Biochemist: The target is a (2Fe-2S)-binding protein from Rhodococcus: MTKVTYHLPDGTSARIDVEPGETLMNAALRNNLPGIVAECGGSCACATCHVHLPKKYSYCFTPPTDEETDLIAYLDAADDESRLSCQLVVDDSDNEIHIRVADSR

The starting minibinder is: SLLRRYMRLFRFARQQERQQIAFIRKNGKLNGKSPAEIERMTRRTRRQFRKLMRKILRRMREDMRRAQ

Here is the predicted structure of the unmutated complex.
């Protein structure tokens, strides 16, 4: 069971237990994270699933494919920590990670 | 080729849209969300992907024009 803390653009955060095989995008949707369902113009939960994954947590996930990398180049606020949370699948490890939900306003 | 790379990117983006919508519907049904709430979420998702597709198409047209 991986514990994931989602840091939202408004400065709040939420912590979710994510099951093995689940994407970070789906876990956020399943838990109706505050501000994610209500956000209308961003990449919070619904469309692009854009997050920033600190490099120290890269070992928890497979690296991005060329397609993911190409798509990220079109997202607002993209940087070298940008990932698509729909591509971030947790394994059966007992990790604790922190990610930042991108602000694409 | 440049065109082939863009075609792969469009395909990937469409695949992501389909997968996200399928999850929204499955999760919403399992958790008793109303059909109206599920539809609102899918509409928002489609809108975000349409916005993204337009950006990609614009860049592709620019790149193809410059390559001529």
């Amino acid at each position: 069971m991986t514990k994931v803390t989602y840091h939202l653009p408004d400065g709040t955060s939420a912590r979710i237990d994510v099951e093995p095989g689940e994407t970070l995008m789906n876990a956020a949707l399943r838990n109706n994270l505050p501000g994610i369902v209500a956000e209308c113009g961003g990449s919070c939960a619904c469309a692009t699933c854009h997050v920033h994954l600190p490099k120290k947590y890269s070992y928890c996930f497979t690296p991005p494919t060329d397609e993911e990398t190409d798509l990220i180049a079109y997202l607002d606020a993209a940087d070298d920590e940008s990932r698509l949370s729909c591509q971030l699948v947790v394994d059966d490890s007992d990790n604790e990670i922190h990610i930042r939900v991108a602000d694409s306003r | 080729s440049l065109l082939r790379r863009y075609m792969r990117l469009f395909r990937f983006a469409r695949q992501q849209e389909r997968q996200q919508i399928a999850f929204i519907r499955k999760n919403g049904k399992l958790n008793g969300k109303s059909p109206a709430e599920i539809e609102r979420m899918t509409r928002r998702t489609r809108r975000q992907f349409r916005k993204l597709m337009r950006k990609i198409l614009r860049r592709m047209r620019e790149d193809m024009r410059r390559a001529q």

Structural biologist: Every structure and outcome here is a computed prediction, not a laboratory measurement.

Biochemist: Does Q20N in the binder compromise recognition of the target?

Structural biologist: No, predicted recognition is essentially unaffected. Gln20, in the first helix, rests against target Met25 and hydrogen-bonds to the backbone of target Ala47. The shorter asparagine keeps only Met25, while binder Gln48 picks up target Cys46. The starting design remains our reference.

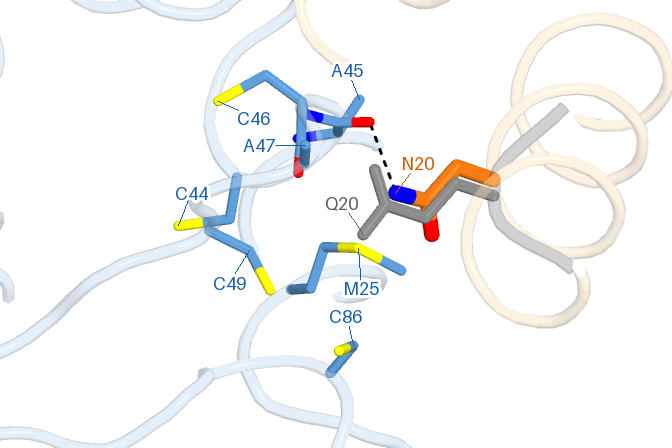
Q20N near target Met25 and Ala47, with the old side chain gray, the new one orange and target residues blue. Only one of the repeated predictions is pictured each time, with dashes for its possible hydrogen bonds; the text goes by what most predictions agree on, which may be fewer bonds.

Biochemist: Will Q48E let the binder engage more strongly?

Structural biologist: No, about as strongly in the prediction. Gln48, in the second helix, only grazes target Cys40 and Ala47, and glutamate merely brushes Ser43 and Ala45 instead. The reference stands.

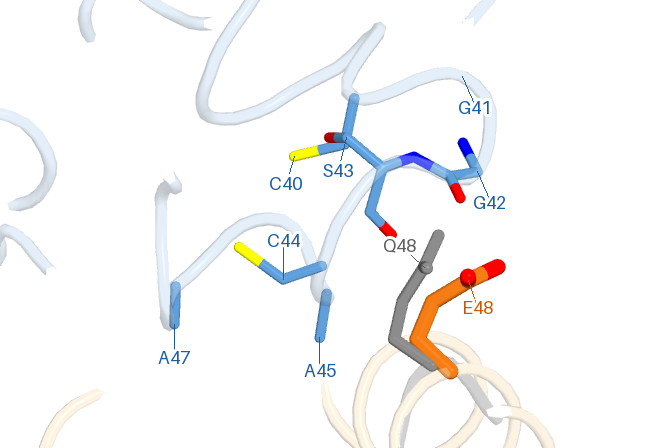
Q48E beside target Cys40, Ser43, Ala45 and Ala47.

Biochemist: What happens to affinity with R8W?

Structural biologist: Predicted affinity falls sharply. Arg8, in the first helix, forms a salt bridge with target Glu67. Tryptophan has no charge to offer and finds no lasting contact, so we keep arginine.

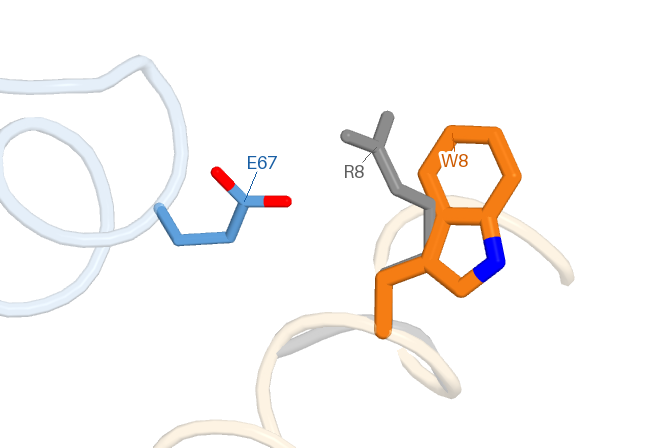
R8W with target Glu67.

Biochemist: Where does R5M stand relative to the reference?

Structural biologist: Far behind in predicted binding. Arg5, a turn earlier, pairs with target Asp70. With neutral methionine, the binder cannot be placed reliably. This acidic stretch of target helix seems to need positive partners.

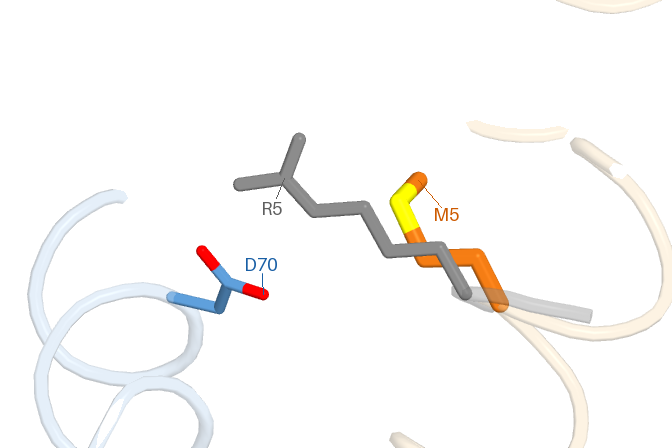
R5M overlaid on the reference pose, with target Asp70.

Biochemist: Does the binder bind better with R44T?

Structural biologist: No, it is expected to bind about the same. Arg44, in the second helix, skims target Glu39 and Cys40. Threonine settles against Cys40 and Gly41 without evident benefit, so it is not adopted.

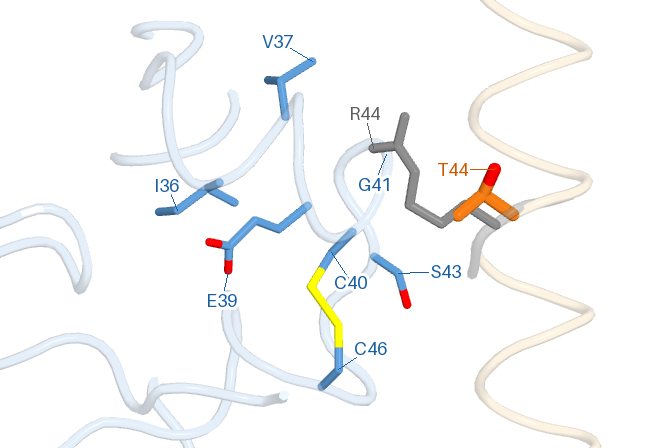
R44T near target Glu39, Cys40 and Gly41.

Biochemist: Good or bad for binding: L52Q?

Structural biologist: Very bad, as modelled. Leu52, in the second helix, lies against target Leu71, and with glutamine no dependable pose emerges. A polar amide is probably a poor partner for that greasy side chain.

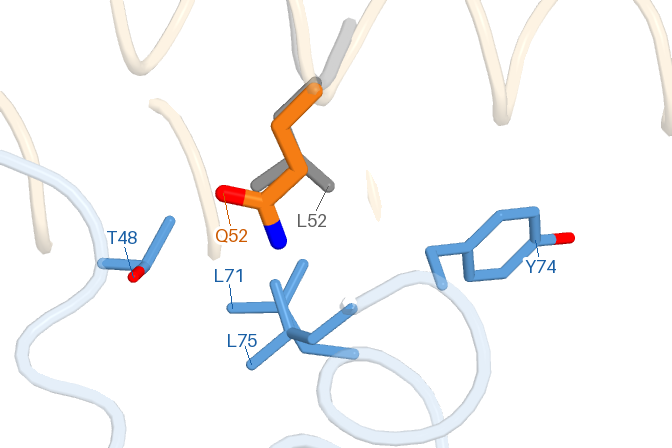
L52Q overlaid on the reference pose, near target Leu71 and Tyr74.

Biochemist: Does F12L compromise recognition?

Structural biologist: Yes, predicted recognition suffers severely. Phe12, in the first helix, nestles among target Glu67, Glu68, Leu71, Leu84 and Gln87. Leucine leaves the docking uncertain, presumably because it cannot fill the space the ring occupies.

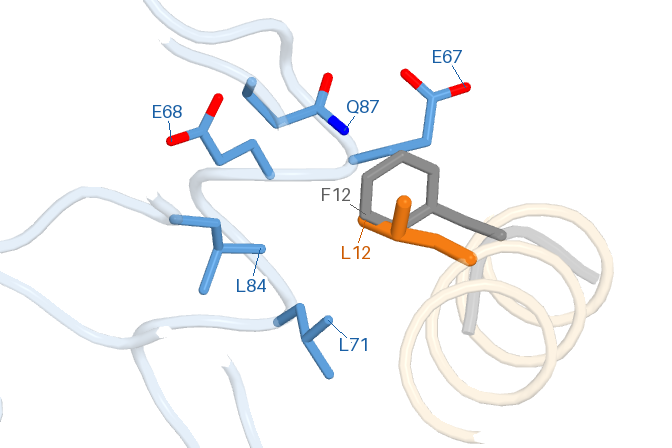
F12L among target Glu67, Glu68, Leu71, Leu84 and Gln87.

Biochemist: Will L9F strengthen engagement?

Structural biologist: No, modelled engagement is much weaker. Leu9, in the first helix, fits against target Asp70, Leu71 and Tyr74. With phenylalanine there is no trustworthy pose; its rigid ring may be too bulky here.

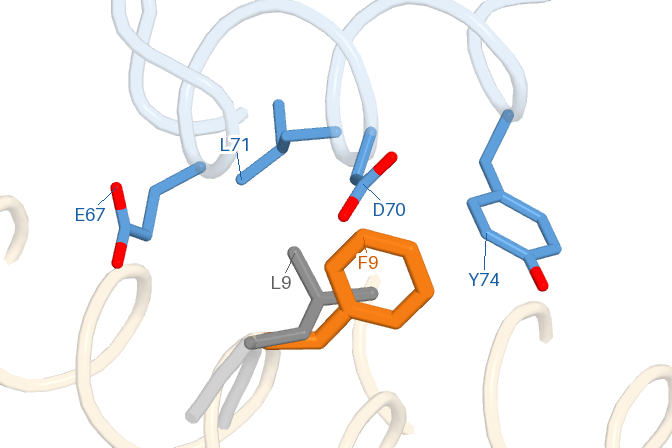
L9F beside target Asp70, Leu71 and Tyr74.

Biochemist: What does I56M do to affinity?

Structural biologist: Predicted affinity holds steady. Ile56, in the second helix, leans on target Tyr74, and flexible, nonpolar methionine does likewise. The reference keeps isoleucine.

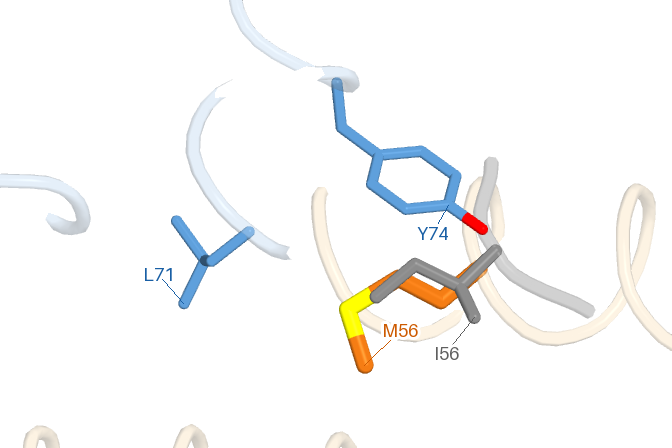
I56M with target Leu71 and Tyr74.

Biochemist: How does T45I compare with the reference?

Structural biologist: They are level in predicted binding. Thr45, in the second helix, makes no consistent target contact. Isoleucine reaches target Ser43 and Ala45, and binder Ile24 meets target Leu29. The added contacts bring no clear gain, so threonine stays.

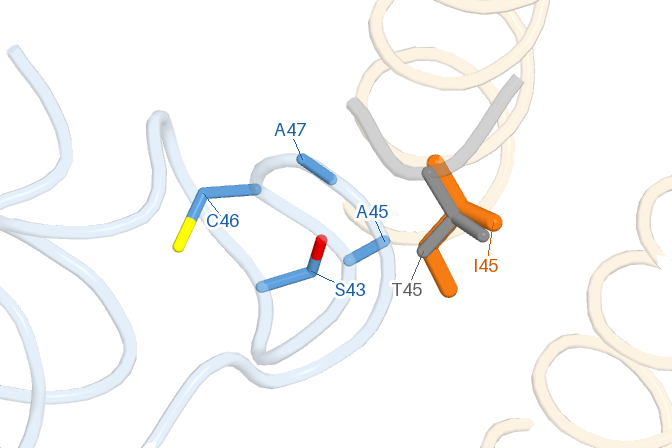
T45I near target Ser43 and Ala45.

Biochemist: Is binding better with I56A?

Structural biologist: No, it is predicted to be far worse, with no settled pose. Alanine's lone methyl group probably cannot replace isoleucine against the ring of target Tyr74.

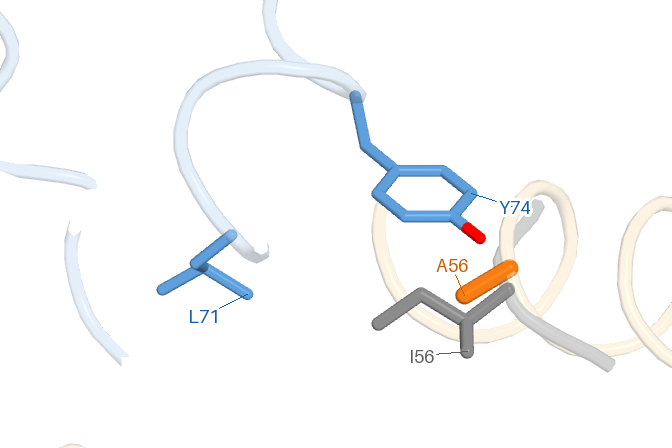
I56A overlaid on the reference pose, with target Leu71 and Tyr74.

Biochemist: And I56V, good or bad?

Structural biologist: Very bad in the prediction, and again the placement is unreliable. Valine keeps isoleucine's branching but is one carbon shorter, suggesting that reach toward target Tyr74 matters.

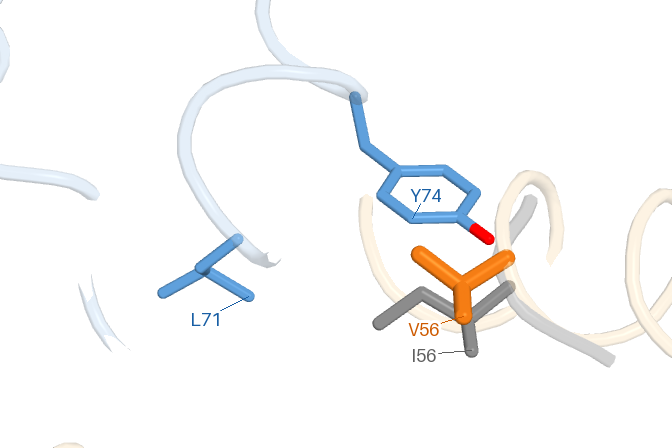
I56V overlaid on the reference pose, beside target Leu71 and Tyr74.

Biochemist: Does L9S compromise recognition?

Structural biologist: Yes, badly, according to the prediction. Small, polar serine keeps target Tyr74 but loses Asp70 and Leu71. Binder Tyr6 now touches Tyr74 and binder Arg8 gains a salt bridge to Asp70, evidently without compensating. Together with L9F, this suggests the position needs a medium-sized hydrophobic residue.

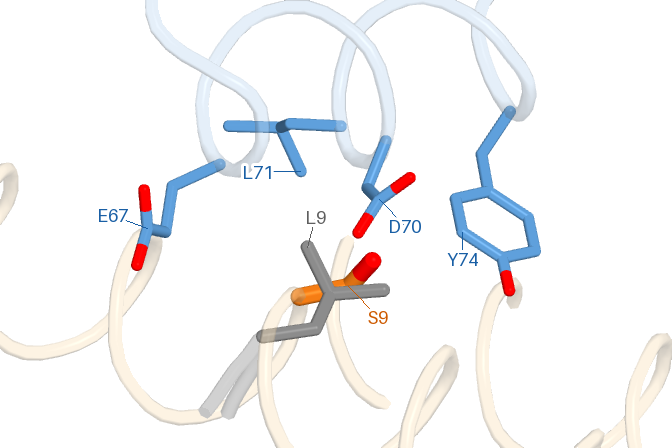
L9S near target Asp70, Leu71 and Tyr74.

Biochemist: Will I56L make the binder engage more strongly?

Structural biologist: No, less strongly as modelled, though the drop is milder than with alanine or valine. Leucine retains target Tyr74 and adds Leu71. Binder Gln20 also gains a hydrogen bond to the target's Gly42 backbone, and binder Leu52 meets target Ala45. These contacts don't explain the loss; shape may matter as well as reach.

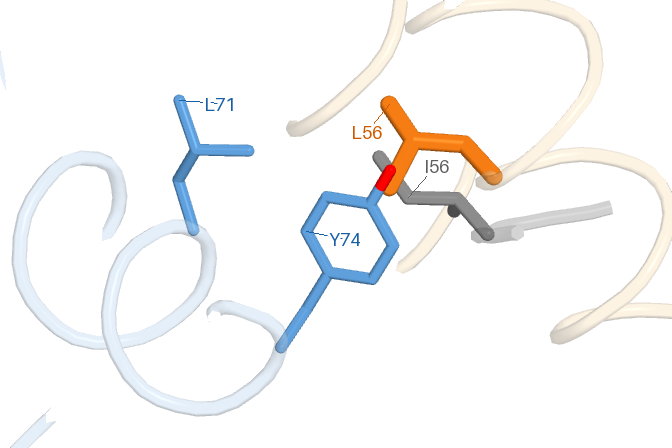
I56L against target Leu71 and Tyr74.

Biochemist: What happens to affinity with F12K?

Structural biologist: Computed affinity drops steeply, and no convincing pose remains. Lysine might seem suited to target Glu67 and Glu68, but the phenylalanine it replaces also covers Leu71 and Leu84. As with F12L, losing the broad ring is the likely problem. The reference is still the starting design.

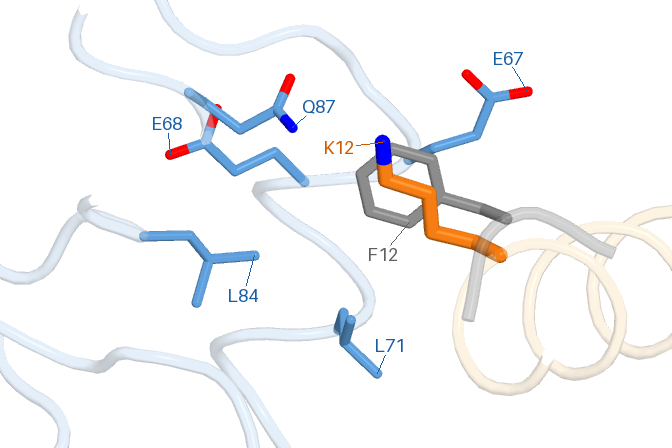
F12K among target Glu67, Glu68, Leu71, Leu84 and Gln87.

Biochemist: Where does Q16V stand?

Structural biologist: Ahead of the reference in predicted binding. Gln16, in the first helix, hydrogen-bonds to target Gln87, whereas valine only grazes Cys86 and Gln87. Binder Arg8 gains packing against target Glu67, and binder Leu9 loses target Tyr74. The contacts don't readily explain the gain, though a compact side chain may let the helix seat better. This becomes the new reference.

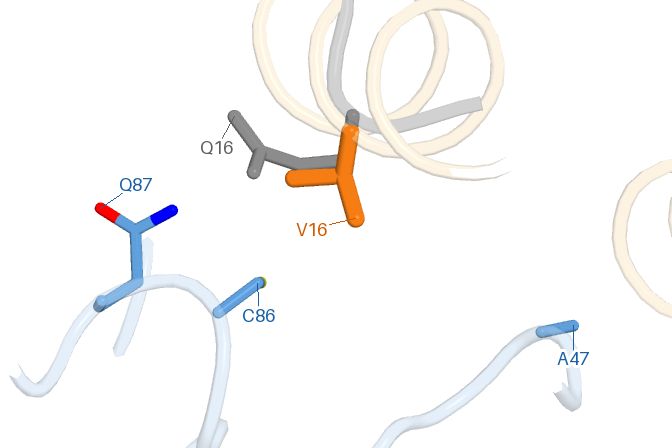
Q16V near target Ala47, Cys86 and Gln87.

Biochemist: With Val16 in place, does the binder bind better with Q20N?

Structural biologist: Yes, predicted binding is better, and the mutation is kept. Gln20 here touches target Met25 and Ala47 and hydrogen-bonds to the Ala47 backbone; asparagine retains only Met25. The same mutation was neutral in the first round, so its benefit appears to depend on Val16, a helical turn away. Perhaps shortening both side chains improves the fit.

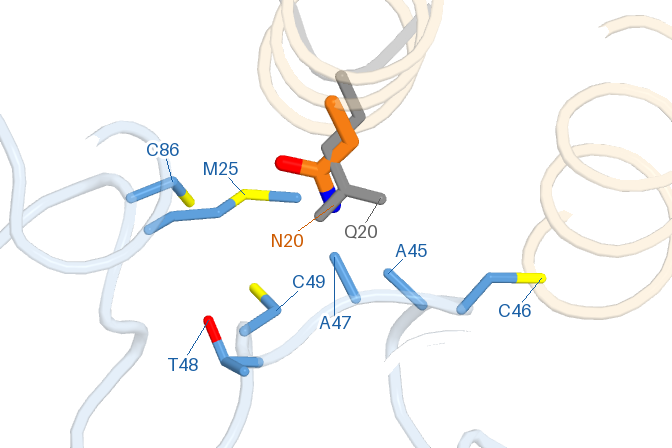
Q20N in the Val16 binder, near target Met25 and Ala47.

Biochemist: Which design comes out best overall?

Structural biologist: The one carrying Q16V and Q20N, which is predicted to bind far better than the start, with a confidently modelled interface: SLLRRYMRLFRFARQVERQNIAFIRKNGKLNGKSPAEIERMTRRTRRQFRKLMRKILRRMREDMRRAQ

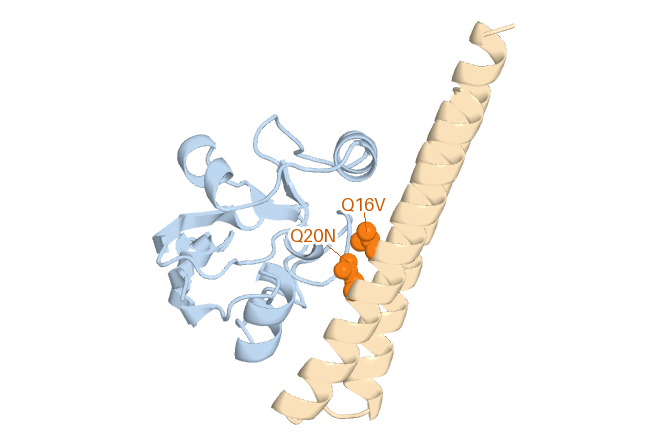
The final complex, with the target pale blue, the binder pale orange and the side chains changed by Q16V and Q20N as orange spheres.

Biochemist: So what does this target want from a binder?

Structural biologist: The predictions favor a closely fitted hydrophobic patch around target Leu71 and Tyr74. On the binder, that means an aromatic ring at Phe12, leucines at positions 9 and 52, and isoleucine or methionine at 56. Beside the patch, they favor positive charge from Arg5 and Arg8, facing target Asp70 and Glu67, and further along, the shorter Val16 and Asn20 together.

The final model also has binder Gln19 hydrogen-bonding to target Cys86 and Gln87, Phe23 against target Met25 and Asn26, Lys55 pairing with target Asp76, and Arg59 on target Tyr74, though no mutation tests these.

The predictions argue against neutralizing Arg5 or Arg8, putting polar residues in the patch, shrinking positions 12 or 56, or using phenylalanine at 9 or leucine at 56. The substitutions at binder positions 44, 45 and 48 make little predicted difference, even when they add contacts.